# Tuning a nanobody against kinase-associated lipoprotein B

The target is kinase-associated lipoprotein B from *Brevibacillus*, or possibly one domain of it.

Target sequence: MSERSLQLGDIVTVRHRTGEYISEIIELTPSKALVKTLAVLTHPTQGDLHNLYETNVPLFHQRKAMAFLEKVYVPTAVLQPYSGEGVPSYPDSLQQALQKLEEQLRERGDEYANLALHQLTQLREEYFS

The binder is a nanobody (VHH) of 121 residues, with this starting sequence: QLQLVESGGGLVQAGGSMRLSCAASGTDYLEFVGWHRQAPGKQRELVARILGSSTKYDDSVKGRFTISRDNTKNTVYLQMNSLKVEDTAVYYCAAPDPATPIFKESAFKYWGQGTQVTVSS

The site brings together three stretches of the target: A67 to L69, which run into a strand, and S89 to D92 and E125 to S129, both largely helical. It mixes aromatic and other nonpolar side chains with acidic ones, and the nanobody meets it with all three binding loops, CDR1, CDR2 and CDR3. Numbering is sequential along each chain and follows no antibody scheme.

Every structure and effect here comes from computed predictions, and none is measured.

## The loops at the target's strand and helices

The first variant carries A99E in CDR3 and is predicted to bind about as well as the starting design. Alanine only grazes the target's F68 and L69, while the longer glutamate rests against L69. That closer contact brings no clear benefit here, so A99 stays.

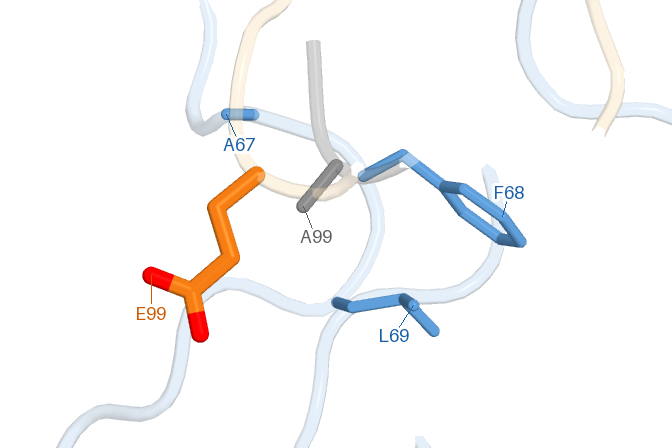
A99E beside target residues A67, F68 and L69, with the old side chain in gray, the new one in orange and the target's residues in blue. The close-ups each come from a single predicted structure, whose polar contacts are dashed; the text counts only contacts that most of the models share.

S53D, in CDR2, renders the binder far weaker in prediction. Serine hydrogen-bonds to the target's D92 through both backbone and side chain, but with aspartate the binder has no reliable placement. Repulsion between neighbouring negative charges is a likely cause.

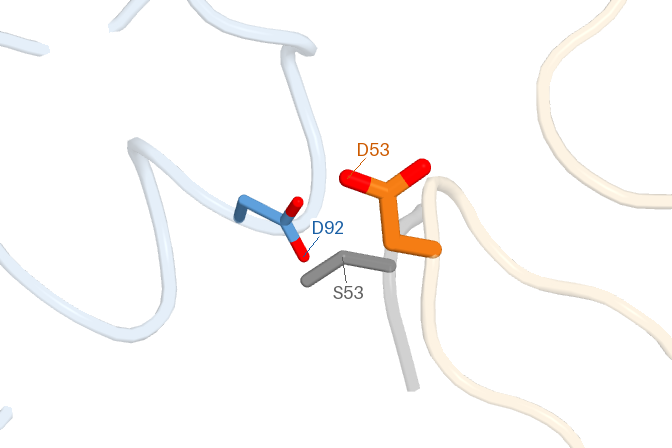
S53D beside the target's D92.

Once L51G is introduced in CDR2, predicted binding falls sharply. Leucine lies against the target's P91 and F128, whereas the glycine variant settles into no convincing complex. Glycine removes the whole side chain and frees the backbone, and either change could be responsible.

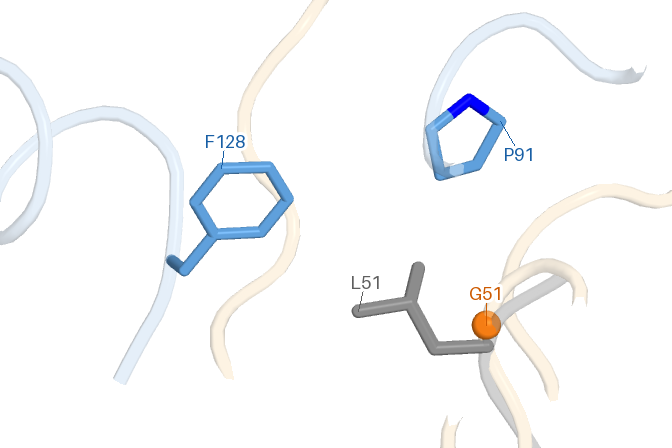
L51G with target residues P91 and F128.

Carrying Y29N in CDR1, the binder is expected to bind worse than the starting design. The tyrosine ring covers the target's F68 and L69, and with asparagine the binding arrangement becomes uncertain. A short polar side chain probably makes a poor partner for this nonpolar patch.

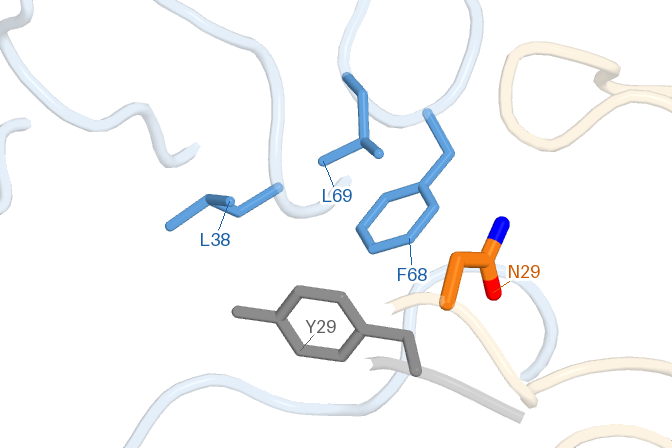
Y29N near the target's L38, F68 and L69.

The S53Y variant is predicted to underperform the starting design. In place of serine's hydrogen bonds to the target's D92, there is no trustworthy interface to inspect. Tyrosine also has a hydroxyl, but holds it at the end of a large ring, presumably too far out to do the same job.

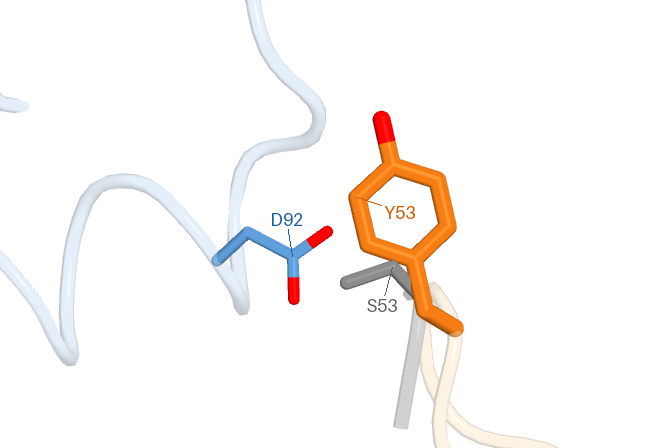
S53Y next to the target's D92.

F103V, in CDR3, makes modelled binding much weaker. Phenylalanine sits against the target's Y90, P91 and F128, while its backbone hydrogen-bonds to that of Y127. The valine variant cannot be placed with confidence. Valine is also hydrophobic, so the loss suggests that this cluster needs the reach or flat face of a ring.

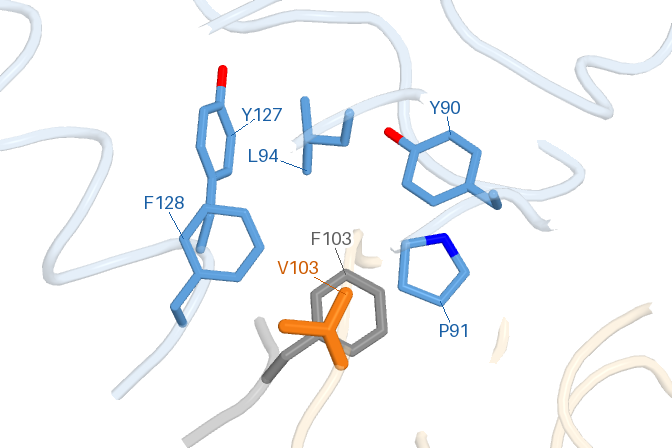
F103V among target residues Y90, P91, L94, Y127 and F128.

With Y29F in place, predicted binding becomes neither tighter nor weaker. The ring keeps the target's F68 but loses L69, and elsewhere the binder's K104 gains contact with the target's E126. The hydroxyl appears dispensable, though removing it offers no advantage, so Y29 remains.

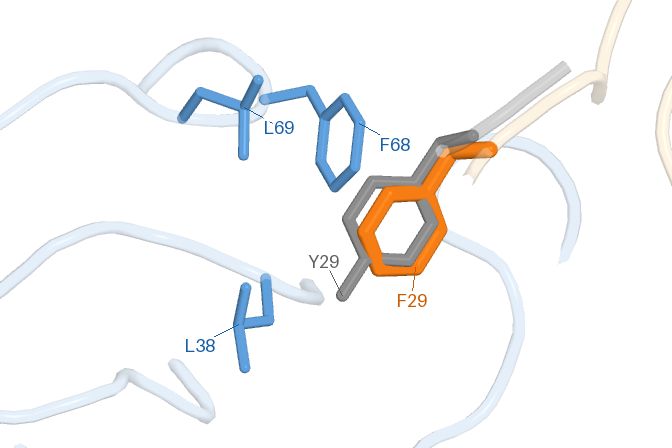
Y29F with the target's L38, F68 and L69.

Carrying G52Y in CDR2, the binder is predicted to bind far worse than the starting design. Glycine just brushes the target's S89, P91 and D92, and tyrosine leaves no dependable binding geometry. There may be no room for a ring, or the loop may need a backbone shape that glycine adopts most easily.

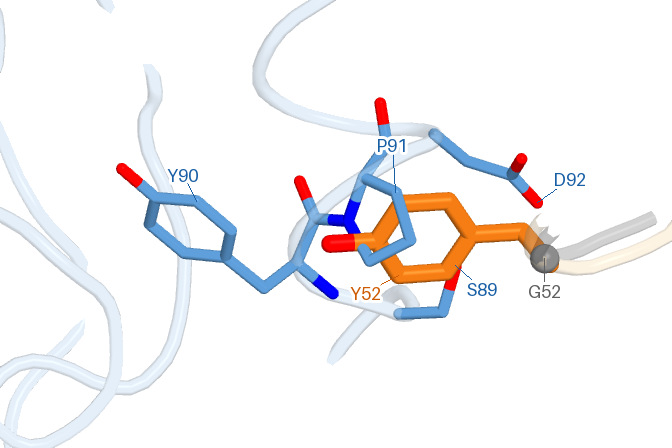
G52Y, laid onto the earlier design's pose, beside target residues S89, Y90, P91 and D92.

The variant with F103Y matches the starting design in computed binding. Tyrosine preserves the packing against the target's Y90, P91 and F128 and the backbone bond to Y127, while the binder's K104 picks up the target's E126. Set beside valine, this points to the ring as the important feature. F103 is retained.

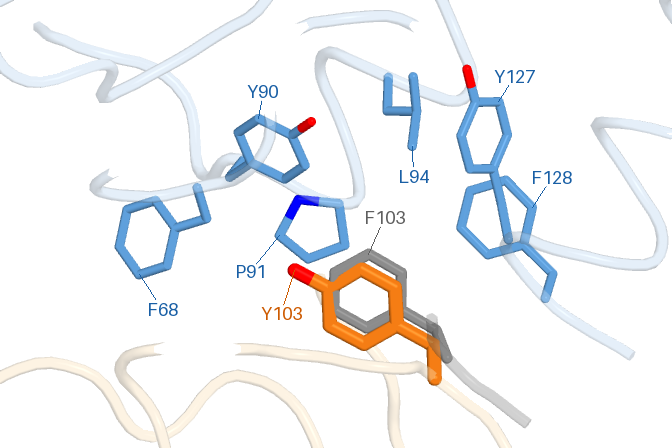
F103Y among the target's F68, Y90, P91, L94, Y127 and F128.

G52H leaves the binder with far lower predicted affinity. Glycine's light contact with the target's S89, P91 and D92 again gives way to an uncertain complex. Histidine is smaller than tyrosine and chemically different, so their shared outcome suggests a problem of space or backbone shape.

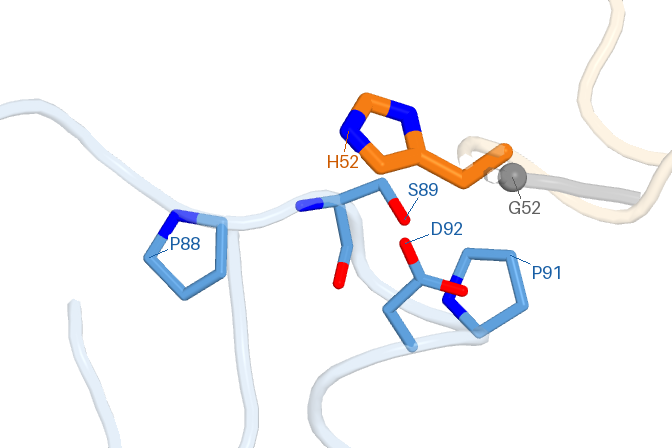
G52H near target residues P88, S89, P91 and D92.

Once L51A is introduced, the nanobody is predicted to bind more tightly, and this becomes the best design so far. Alanine keeps leucine's contact with the target's P91 and gives up F128, so the contacts alone do not explain the gain. Perhaps a methyl group relieves crowding while supplying the packing and backbone restraint that glycine lacks.

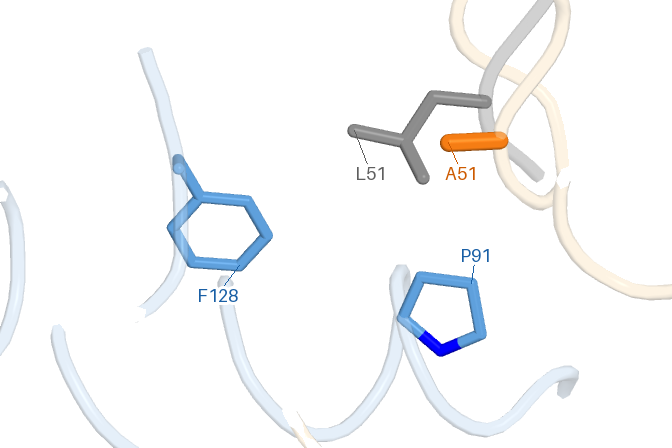
L51A with the target's P91 and F128.

## CDR3 beside the target's A67

Carrying T100S in CDR3 on top of L51A, the binder is expected to bind worse than the best design so far. Threonine only skims the target's A67, F68 and Y90, yet with serine no clear docking emerges. Such light contacts explain little, but threonine's branched side chain may help hold the loop in shape.

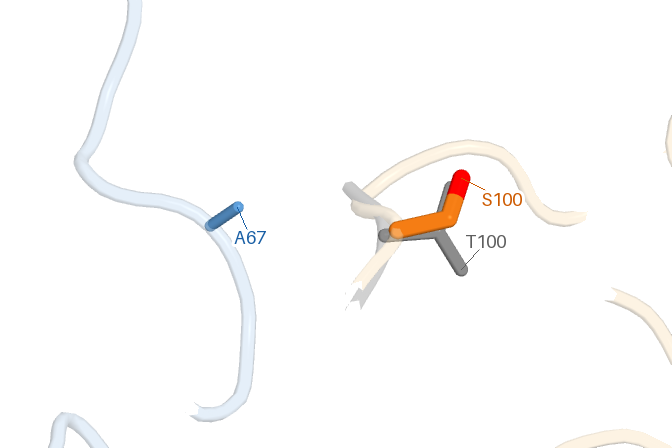
T100S beside the target's A67.

The next variant adds P101V to the L51A design and is predicted to outperform it by a wide margin. Valine touches the same target residues as proline does in that design: A67, Y90 and Y127. The new contact is next door, where the binder's T100 forms a backbone-to-backbone hydrogen bond with the target's F68. Removing proline's ring plausibly lets the loop settle against the strand while keeping its nonpolar packing. P101V is carried forward with L51A.

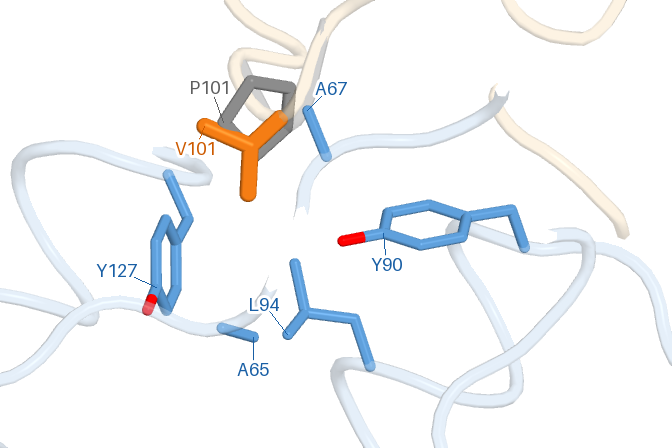
P101V with target residues A65, A67, Y90, L94 and Y127.

## The strand around the target's F68 and L69

On this new background, Y29F leaves predicted affinity about where it is. Tyrosine here touches the target's L38, F68 and L69, whereas phenylalanine touches only F68. The contacts with L38 and L69 therefore seem to add little, and Y29 stays.

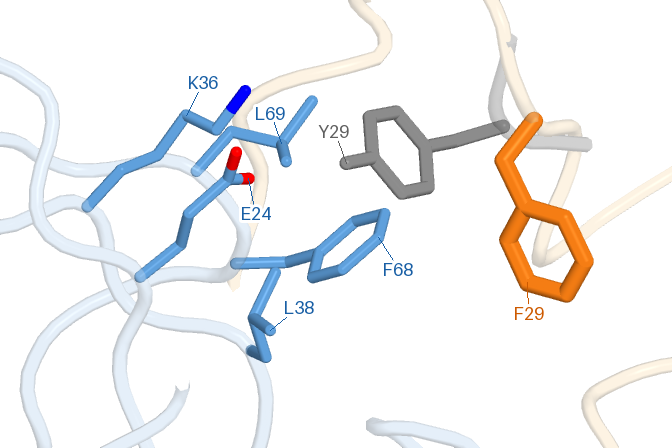
Y29F near the target's E24, K36, L38, F68 and L69.

With Y29R introduced, modelled binding is neither stronger nor weaker, and the mutation is not kept. Of tyrosine's target partners, L38, F68 and L69, arginine retains F68. Although arginine is charged, its long chain and flat end can lie against a ring, which may be what the shorter asparagine cannot manage.

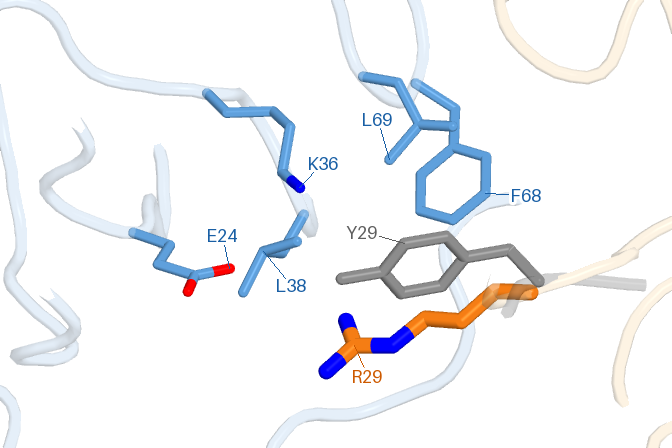
Y29R with target residues E24, K36, L38, F68 and L69.

Carrying A99E alongside L51A and P101V, the binder is predicted to bind better than the best design so far, and takes its place. Alanine's glancing contact with the target's F68 and L69 becomes packing against L69 and E70. Since E70 is also acidic, the benefit more likely comes from glutamate's length than from attraction between them. The same mutation is neutral in the starting design, so the intervening changes may have positioned the loop to use it.

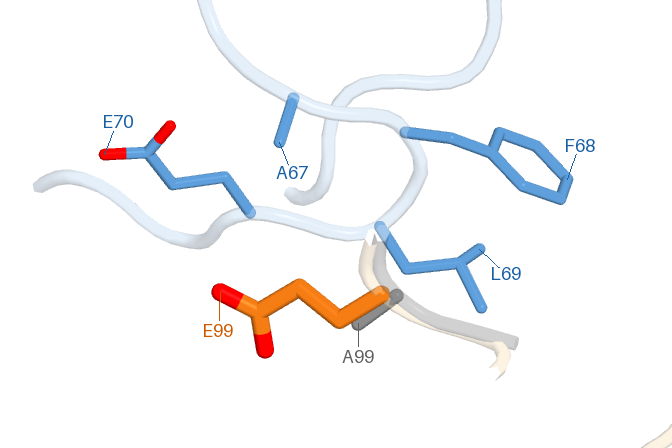
A99E beside the target's A67, F68, L69 and E70.

A variant adding Y29W is computed to bind on a par with this triple mutant. Tryptophan keeps the target's F68 and loses L38 and L69. Elsewhere, the binder's E31 now packs against the target's Y90 and hydrogen-bonds to its backbone, while the binder's E99 lies close to the like charge of the target's E70. These gains and costs may cancel, and tyrosine is kept.

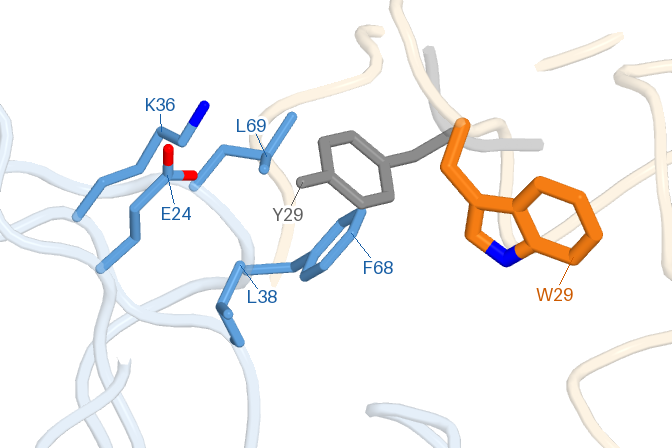
Y29W near target residues E24, K36, L38, F68 and L69.

## CDR2 at the target's D92

S53F renders the binder weaker in prediction than the best design so far. The backbone hydrogen bond to the target's D92 survives, but serine's side-chain bond is replaced by a ring pressed against the aspartate. A nonpolar ring is probably a poor substitute for a hydroxyl beside this charge.

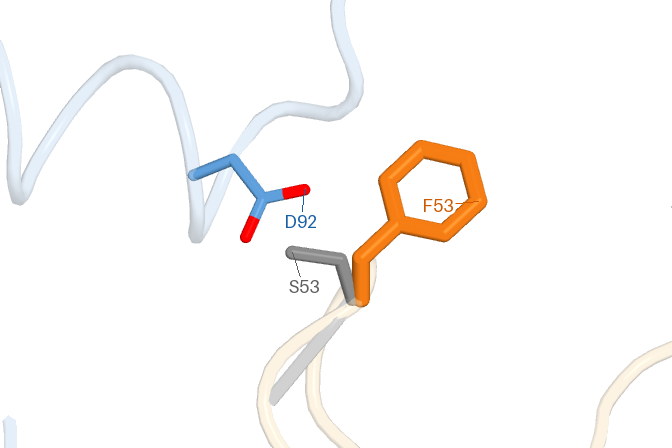
S53F beside the target's D92.

## The interface as a whole

The best design overall carries L51A, A99E and P101V, and is predicted to bind far better than the starting nanobody.

Final sequence: QLQLVESGGGLVQAGGSMRLSCAASGTDYLEFVGWHRQAPGKQRELVARIAGSSTKYDDSVKGRFTISRDNTKNTVYLQMNSLKVEDTAVYYCAAPDPETVIFKESAFKYWGQGTQVTVSS

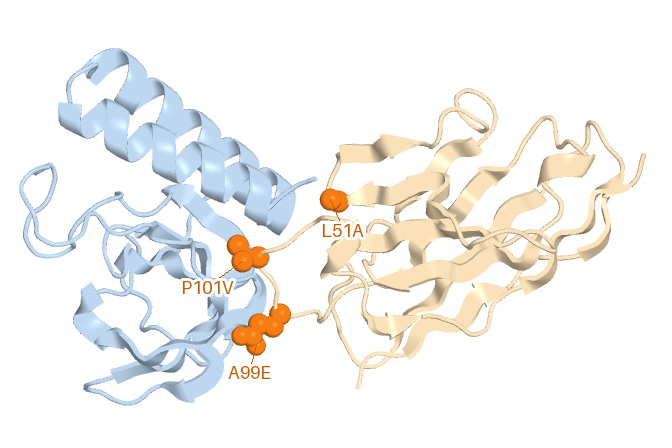
The final complex, with the target in pale blue, the binder in pale orange and the side chains changed by L51A, A99E and P101V as orange spheres.

The predictions favor a binder that covers the target's nonpolar surface and secures its loops with hydrogen bonds. In CDR3, they favor an aromatic ring at 103, either phenylalanine or tyrosine, against the target's Y90, P91 and F128. They prefer valine to proline at 101, and threonine to serine at 100, where the backbone pairs with the target's F68. Glutamate at 99 helps once A51 and V101 are present.

In CDR2, they favor small residues: alanine at 51 against the target's P91, glycine at 52, and serine at 53 to hydrogen-bond with the target's D92. Position 29 in CDR1 is more permissive, accepting an aromatic residue or arginine against the target's F68. The binder's E31 and K104 also contact the target, but their preferences are untested.

The changes to avoid, by these predictions, are glycine at 51, rings at 52 or 53, aspartate at 53, and shortening to asparagine at 29, serine at 100 or valine at 103.